Student: How does an antibody grip a surface that mixes acidic and basic side chains with small greasy patches? Burying charges costs water contacts, and here the target is a protostome dynein light chain.

Target sequence: MIRDCDMSEEMQKEAVQQAERAVELHTVEKDIAQYIKKQFDKKYSPPWHCIVGQNFGSYVTHESNHFIYFYVGNLAILLFKTG

Starting Fv: VH: DVQLQESGPSLVKPSQTLSLTCSVTGDTLNGKLWSWIRKFPGNRLEYMGFVYNKNVRIYNPSLKSRISITRDTSKNQYYLDLNSVTTEDTATYYCANLHRGYWGQGTLVTVSA VL: DIVLTQSPATLSVTPGNSVSLSCRASQSVDDSLHWYQQKSHESPRLLIKYASTLESGIPSRFSGSGSGTDFTLSINSVETEDFGMYFCQQTWDTIWTFGGGTKLEIK

In silico complex, binder last:
């Protein structure tokens, strides 16, 4: 289902790999989110926003082709760009 | 405990497609990277690629148009298809979740006329 | 591709002595370098992740160090169960790669 992804395949690959690394390096959800956001700001131009948690609702406005909602294990990861 | 088990033919003829299955027990496929790795005679390891979901897959460029890694969450299995094999594809094939350190036992596939 | 060069190719050691195995990357992989052990007829076993973090259940005689391009796996007081192949792996780049391996054998 596409409702949780509006992002190029290349960016999706980057998001998944950066999130896996973030989870391996950090245990606190805020630190995981910060790692992913900083990597995307560096590679794809700011501003990116990232939310990590096990159970949360969200409703956001984002730049076209710059939104993904996905999982690493049981952690939900919301990653998007505004601007 | 998580277990991974490779299955498929041990002998494949040149030019055919090598098809392997990895059955996963003790864990679910969603949200994880599921890899295939092979070990050639002479102990050289080659990372072949992973699947995360239908849109997120990464393949070693040396295999690019020949390789496909897919999954079936309802069976808790993921698959390797390697097209147009030659004798140089003879190797022991492993499925793995590298982040968790889980590997299958490996299956030797010989490509021979 | 990032090439990982392991040296020496073969290392002969008497049990009880200590050894160091080298892995050098063709470009920086930061700390995204991991070490595996593979004994005969077994699957690879993760020893060290992210250069220096010992995996759960791995004996403390194993340690890893380094960052960037130069990495070392050290085994303090080698035991007979430690003989086998050792591989480094990088996960920094989009395409993950393994080193060529070091065979640790009894002298």
């Amino acid at each position: 289902m596409i409702r949780d992804c509006d992002m190029s395949e290349e960016m999706q690959k980057e998001a998944v790999q950066q999130a896996e690394r973030a989870v391996e390096l950090h245990t606190v959800e805020k630190d995981i989110a910060q790692y992913i956001k900083k990597q995307f700001d560096k590679k794809y131009s700011p501003p990116w926003h990232c939310i990590v948690g096990q159970n949360f609702g969200s409703y956001v406005t984002h730049e076209s082709n710059h939104f993904i909602y996905f999982y690493v294990g049981n952690l939900a990861i919301l990653l998007f760009k505004t601007g | 405990d998580v277990q991974l088990q490779e299955s498929g033919p041990s002998l494949v003829k040149p030019s055919q497609t090598l098809s392997l299955t990895c059955s996963v027990t003790g864990d679910t496929l969603n949200g994880k990277l599921w890899s295939w790795i092979r070990k050639f005679p002479g102990n050289r390891l080659e990372y072949m690629g992973f699947v995360y979901n239908k849109n997120v897959r990464i393949y070693n460029p040396s295999l690019k148009s020949r390789i496909s890694i897919t999954r079936d969450t309802s069976k808790n299995q993921y698959y390797l298809d390697l097209n147009s094999v030659t004798t140089e594809d003879t190797a022991t094939y492993y499925c793995a979740n590298l982040h968790r350190g889980y590997w299958g036992q490996g299956t030797l596939v010989t490509v021979s006329a | 591709d990032i090439v990982l060069t392991q040296s020496p190719a073969t290392l002969s050691v008497t049990p009880g002595n200590s050894v160091s195995l080298s892995c050098r990357a063709s470009q920086s992989v930061d700390d995204s370098l991991h070490w595996y052990q593979q004994k005969s007829h077994e699957s690879p076993r993760l020893l060290i992740k992210y250069a220096s973090t010992l995996e759960s259940g791995i004996p403390s005689r194993f340690s890893g160090s380094g960052s960037g391009t130069d990495f070392t796996l050290s085994i303090n007081s080698v035991e007979t169960e430690d003989f086998g192949m050792y591989f480094c792996q990088q996960t920094w780049d989009t395409i993950w790669t393994f080193g060529g391996g070091t065979k640790l054998e009894i002298k």

Tutor: It must cover the greasy parts while offering the charges partners. Every structure, gain, loss and tie here is a computed estimate, not a measurement. Numbering runs sequentially along each chain; binder residues carry VH or VL, and unlabelled ones are the target's. Each step is compared with the incumbent, the best design so far.

Student: The first step is VH L33I+Y52L+V56I with VL T94G. In that order, the old residues touch E20; V16 and the Y71 backbone; Q12, K13 and V16; and Q17.

Tutor: It far outperforms the start in silico and becomes the incumbent. The pose shifts: VH I33 adds V16, VH L52 reaches F70, VH I56 reaches I68 and F70, and the VL G94 backbone hydrogen-bonds to E10 and K13. Better hydrophobic coverage may explain it, though no change is isolated.

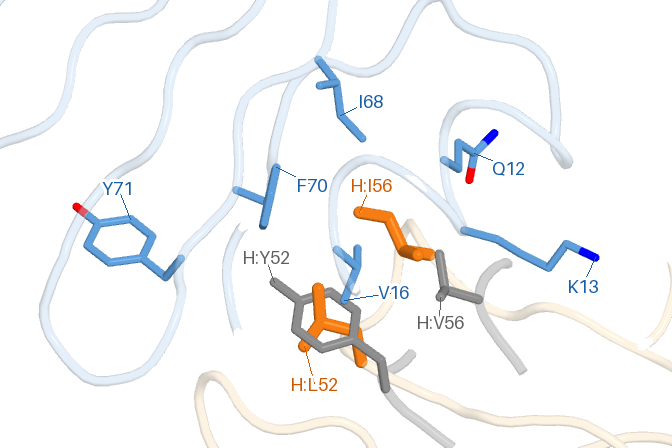
VH Y52L+V56I near V16, I68 and F70, with old side chains gray, new ones orange and target residues blue. In every panel, a dashed line is a polar contact in that particular model; the text follows the consensus of the predictions, so the two can differ.

Student: What about VH H99G? That CDR-H3 histidine hydrogen-bonds to E20's backbone and to E24.

Tutor: It is predicted to be harmless but no gain, so the incumbent stays. Glycine hardly reaches either glutamate, suggesting those bonds contribute little overall.

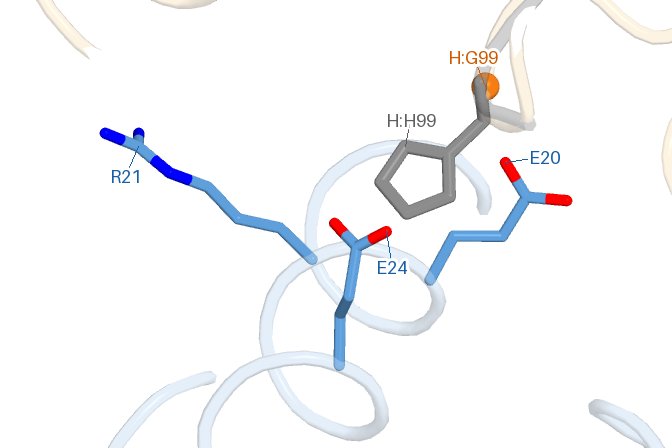
VH H99G beside E20, R21 and E24.

Student: And VL Y50Q, where the tyrosine lies against R21?

Tutor: This is expected to hurt badly, and no reliable pose emerges. An aromatic face can stack against arginine, which glutamine probably cannot match.

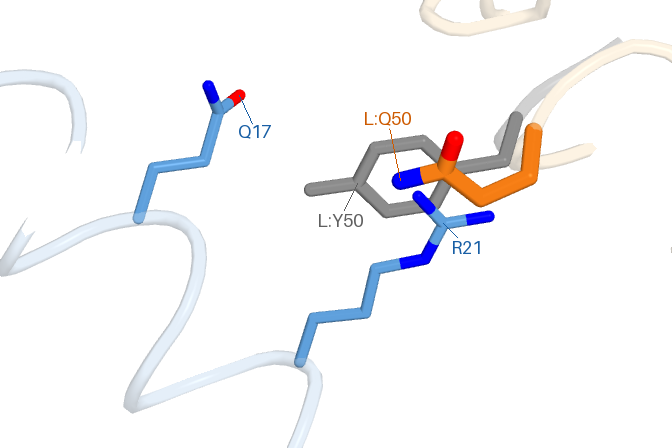
VL Y50Q near Q17 and R21, overlaid on the earlier pose.

Student: Next is VH G31N+I58E with VL G94T. VH G31 bonds backbone to backbone with G73, VH I58 rests on E9 and K13, and VL G94 bonds to E10 and K13.

Tutor: It underperforms severely in silico. VH N31 finds the M1, I2 and Y71 backbones and VL T94 keeps the K13 bond, but the pose moves, losing packing on I68 and F70. VH E58 makes little contact, perhaps repelled by nearby glutamates.

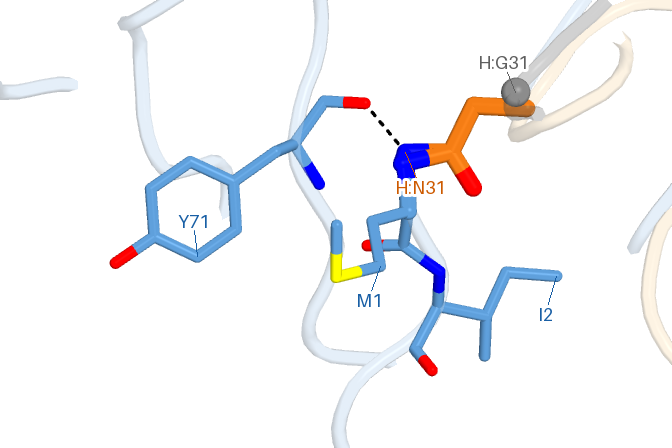
VH G31N near M1, I2 and Y71, with the old binder overlaid on the new pose.

Student: How about VH K54D with VL D31N+Y50V+I95Q? VL D31 salt-bridges R21, VL Y50 packs against it, and VH K54 and VL I95 graze M1 and K13, respectively.

Tutor: The set is predicted to impair binding greatly, leaving no dependable pose. Removing both the charge and the ring beside R21 is a plausible cause.

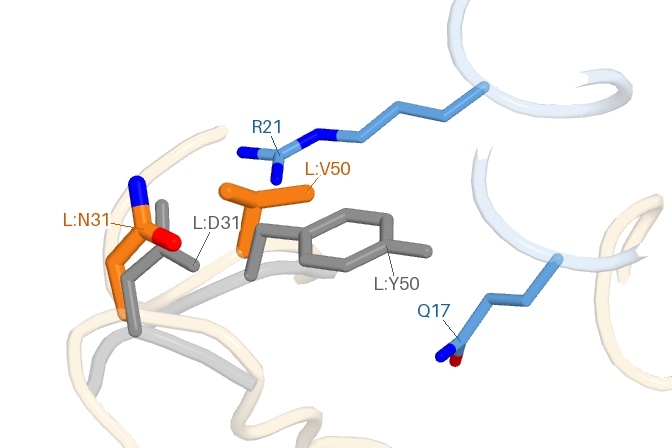
VL D31N+Y50V near Q17 and R21, overlaid on the earlier pose.

Student: Then VH G31L+H99F with VL W92F+I95L? The old residues meet, in order, G73, E20 and E24, K43, and marginally K13.

Tutor: They are predicted to be very harmful, and the placement becomes uncertain. Leucine might crowd the target's backbone around G73, but blame cannot be assigned.

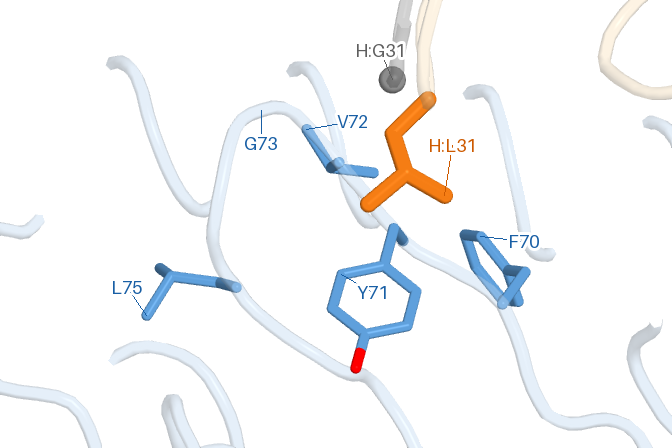
VH G31L near Y71, V72 and G73, overlaid on the earlier pose.

Student: Consider VH G31D+F50L+H99S with VL D31P. These positions contact G73, K13, E20 and E24, and R21, respectively.

Tutor: That underperforms in silico. VH D31 bonds to Y71's backbone, VH L50 keeps K13 and VH S99 bonds to E20. However, the R21 salt bridge disappears and the shifted pose sheds I68 and F70 packing, probably outweighing the new bonds.

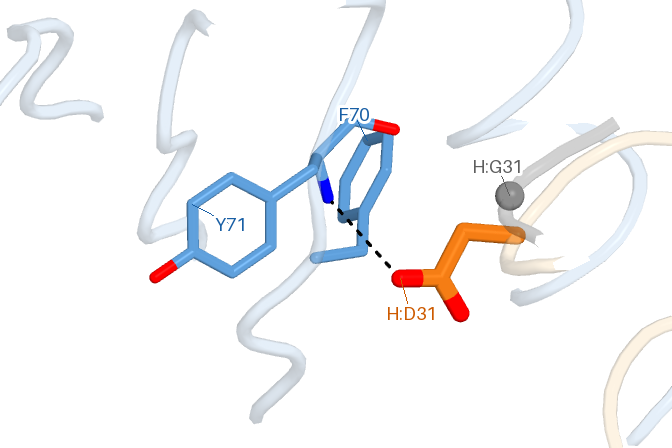
VH G31D near F70 and Y71, with the old binder overlaid on the new pose.

Student: What of VH K54W with VL W92Y+G94N? VH K54 brushes M1, VL W92 packs against and bonds to K43, and VL G94 bonds to E10 and K13.

Tutor: Expect it to hurt substantially. No trustworthy pose results, so contacts cannot explain why.

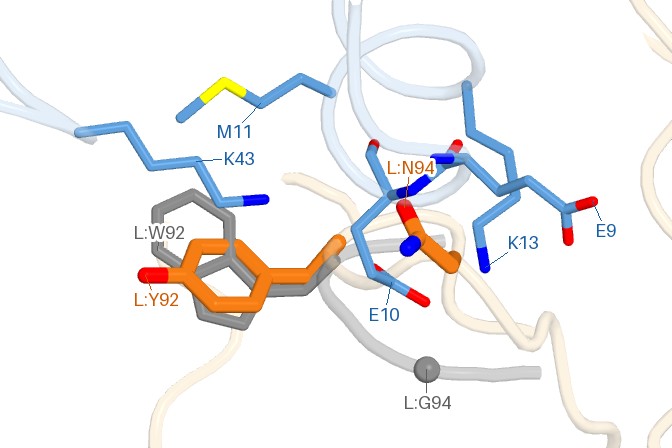
VL W92Y+G94N near E10, K13 and K43, overlaid on the earlier pose.

Student: VH L52Y restores the starting tyrosine. The leucine currently covers V16 and F70.

Tutor: It is predicted to improve binding and makes the new incumbent. Tyrosine keeps that packing and hydrogen-bonds to Y71's backbone, although the backbone bonds from VH G31 to G73 and VH H99 to E20 lapse. A ring with a polar tip seems suited to this strand's edge.

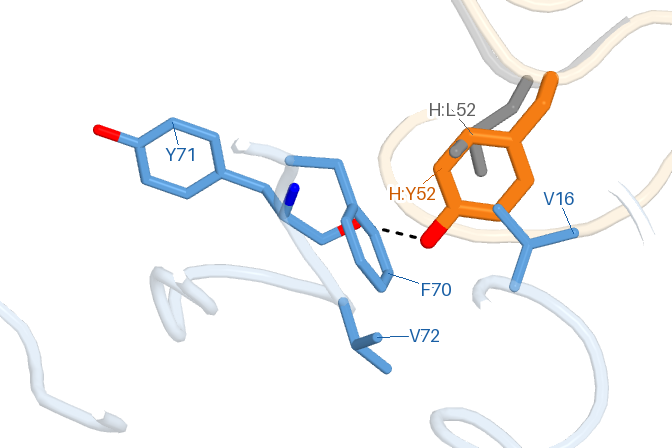
VH L52Y beside V16, F70 and Y71.

Student: Now VH N30H+G31Q with VL Y50S? Both VH residues sit loosely near G73, and VL Y50 lies on R21.

Tutor: This is predicted to be highly harmful, with no settled pose. Losing the ring against R21 again could be enough.

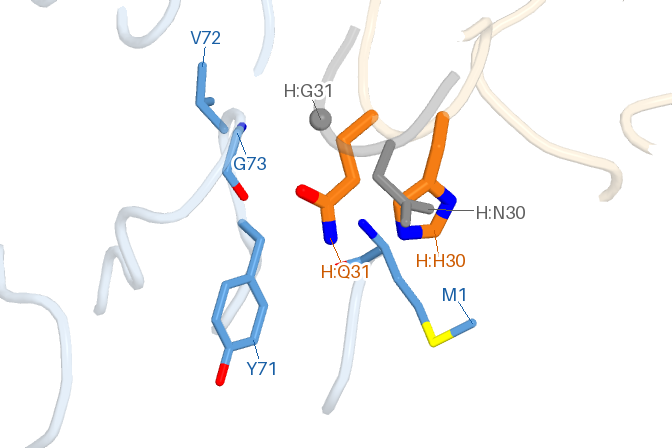
VH N30H+G31Q near M1, Y71 and G73.

Student: And VH Y52V with VL D31E+D93K? VH Y52 holds V16, F70 and Y71, VL D31 pairs with R21, and VL D93 sits near the like-charged E10.

Tutor: In silico it underperforms by a wide margin. Valine retains only V16, VL E31 has no steady partner, and VL K93 scarcely meets E10. Easing that repulsion apparently cannot repay the losses.

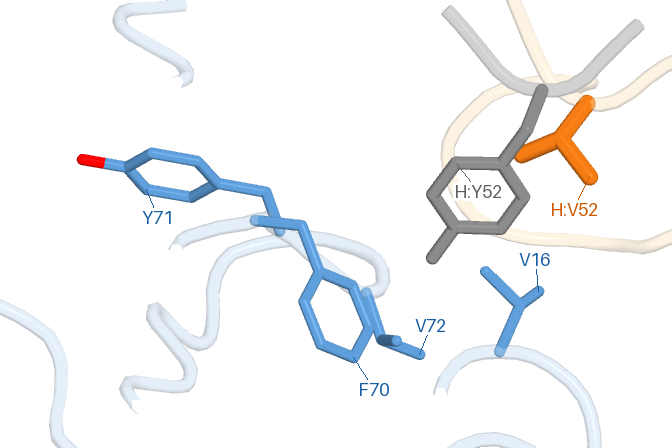
VH Y52V near V16, F70 and Y71.

Student: Next comes VL Y50W+G94T+W96D. VL Y50 touches R21, VL G94 bonds to E10 and K13, and VL W96 only skims K13 and Q17.

Tutor: The trio is predicted to be helpful and is carried forward. VL W50 spans Q17 and R21, VL T94 packs against E9 and E10 while bonding to K13, and VL D96 salt-bridges K13. The broader ring and new charge pair may outweigh a lost bridge from VH K64 to E9, but the credit is shared.

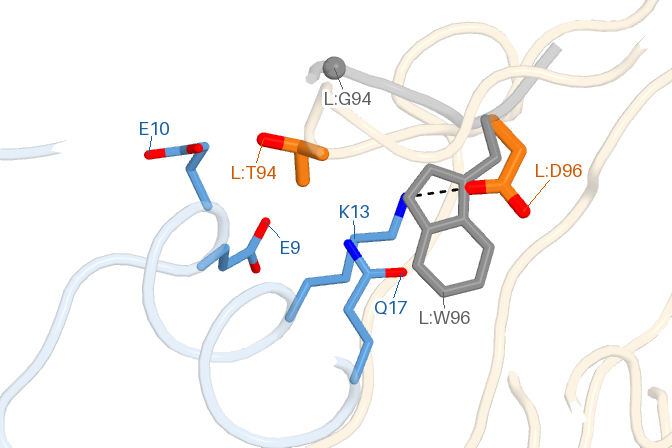
VL G94T+W96D near E9, E10, K13 and Q17.

Student: What follows from VL T91L+I95D+D96T? VL T91 hydrogen-bonds to K13 and Q17, VL I95 grazes K13, and VL D96 pairs with it.

Tutor: The changes are expected to hurt a great deal, and no convincing pose remains. They probably dismantle CDR-L3's polar network around K13 and Q17.

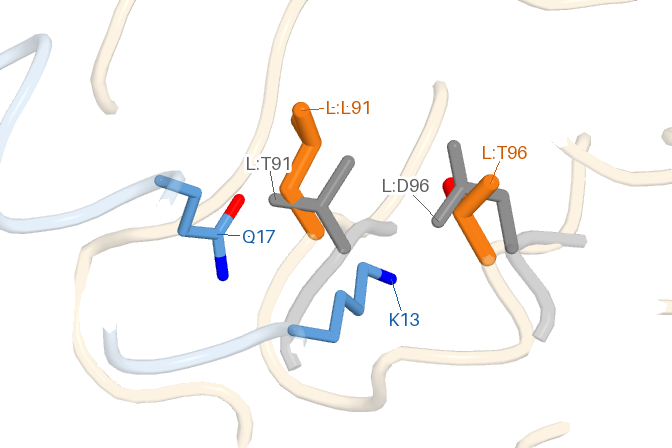
VL T91L+D96T near K13 and Q17, overlaid on the earlier pose.

Student: Take VH K32H+H99K with VL T91Q+I95Q. VH K32 brushes E20, VH H99 contacts E20 and E24, VL T91 bonds to K13 and Q17, and VL I95 skims K13.

Tutor: This is predicted to impair binding. VH K99 hardly engages the glutamates despite its charge. VL Q91 keeps Q17 but drops K13, and VL W50 loses Q17, so glutamine may be too long here.

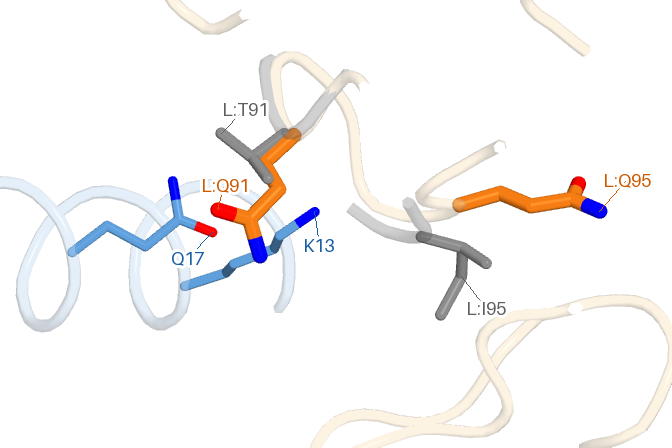
VL T91Q+I95Q near K13 and Q17.

Student: How does VH I33L+I56V with VL W50Y+T91S fare? VH I33 covers V16 and Q17, VH I56 lightly meets the V16 and F70 patch, VL W50 covers Q17 and R21, and VL T91 bonds to K13 and Q17.

Tutor: It underperforms the incumbent in silico. VH L33 and VL Y50 both release Q17, VL S91 loses K13, and VH Y52 lets go of F70 and Y71. Even conservative swaps seem to loosen the fit when combined.

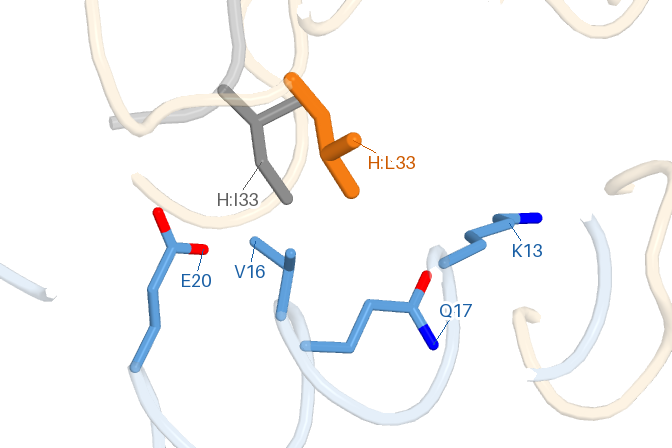
VH I33L near K13, V16, Q17 and E20.

Student: And VH F50Y with VL W92Y+D93I? VH F50 packs against K13, VL W92 against K43, and VL D93's backbone bonds to K13.

Tutor: That is predicted to be strongly harmful. Both tyrosines preserve the old contacts, but VL I93 and VL T94 lose their K13 bonds, possibly because the loop is disturbed.

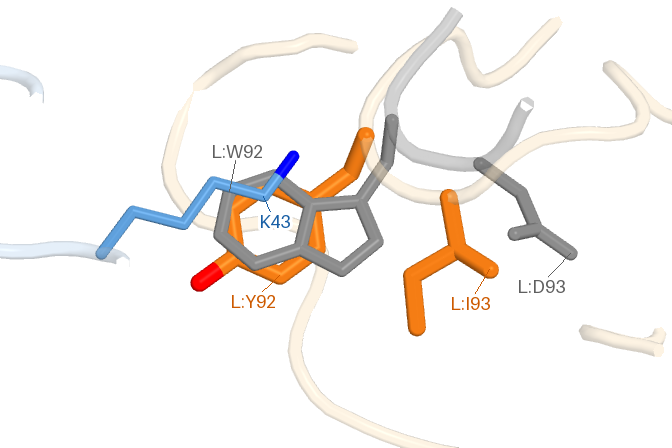
VL W92Y+D93I beside K43.

Student: What about VH G31K+I56T with VL D31E+K49A? VH G31 hovers near G73 and VH I56 near V16 and F70, while VL D31 and VL K49 salt-bridge R21 and E24, respectively.

Tutor: It is expected to hurt markedly. VH K31 contacts G73, VH T56 bonds to Q12 and VL E31 keeps R21, but alanine abandons E24. That lost bridge and a more polar VH position 56 are both suspects.

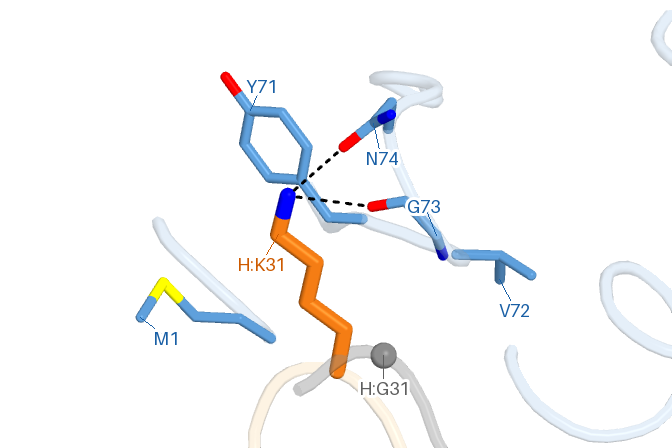
VH G31K near Y71, V72 and G73.

Student: Which design comes out best, then?

Tutor: The incumbent from step twelve, which far outperforms the start in silico and has a confidently modelled interface. Its net changes are VH L33I+V56I and VL Y50W+W96D.

Final Fv: VH: DVQLQESGPSLVKPSQTLSLTCSVTGDTLNGKIWSWIRKFPGNRLEYMGFVYNKNIRIYNPSLKSRISITRDTSKNQYYLDLNSVTTEDTATYYCANLHRGYWGQGTLVTVSA VL: DIVLTQSPATLSVTPGNSVSLSCRASQSVDDSLHWYQQKSHESPRLLIKWASTLESGIPSRFSGSGSGTDFTLSINSVETEDFGMYFCQQTWDTIDTFGGGTKLEIK

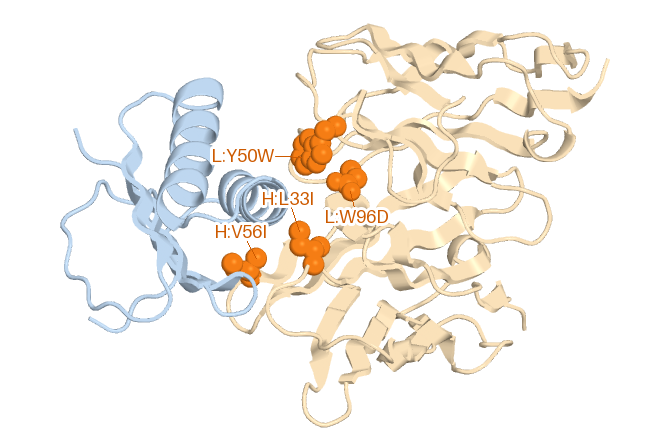
The final complex, with the target pale blue, the binder pale orange and side chains differing from the start as orange spheres.

Student: So what does this target want from a binder?

Tutor: The predictions favor hydrophobic cover around V16 and F70: isoleucines at VH 33 and 56, and tyrosine at VH 52, which also bonds to Y71's backbone. At VL 50 they favor an aromatic ring against R21. Single changes support VH 52 and VL 50; the other preferences rest on combinations.

Around that core, the best model pairs charges: VL D96 with K13, VL D31 with R21, VL D30 with K42, and VL K49 with E24. VL T91, VL D93 and VL T94 hydrogen-bond to K13, while VH F50 and VH I58 pack against it and VL W92 covers K43. VH 99 tolerates glycine. The predictions argue against losing the VL 50 ring, breaking those charge pairs or disturbing CDR-L3's hydrogen bonds and, more tentatively, against replacing VH G31 with anything larger.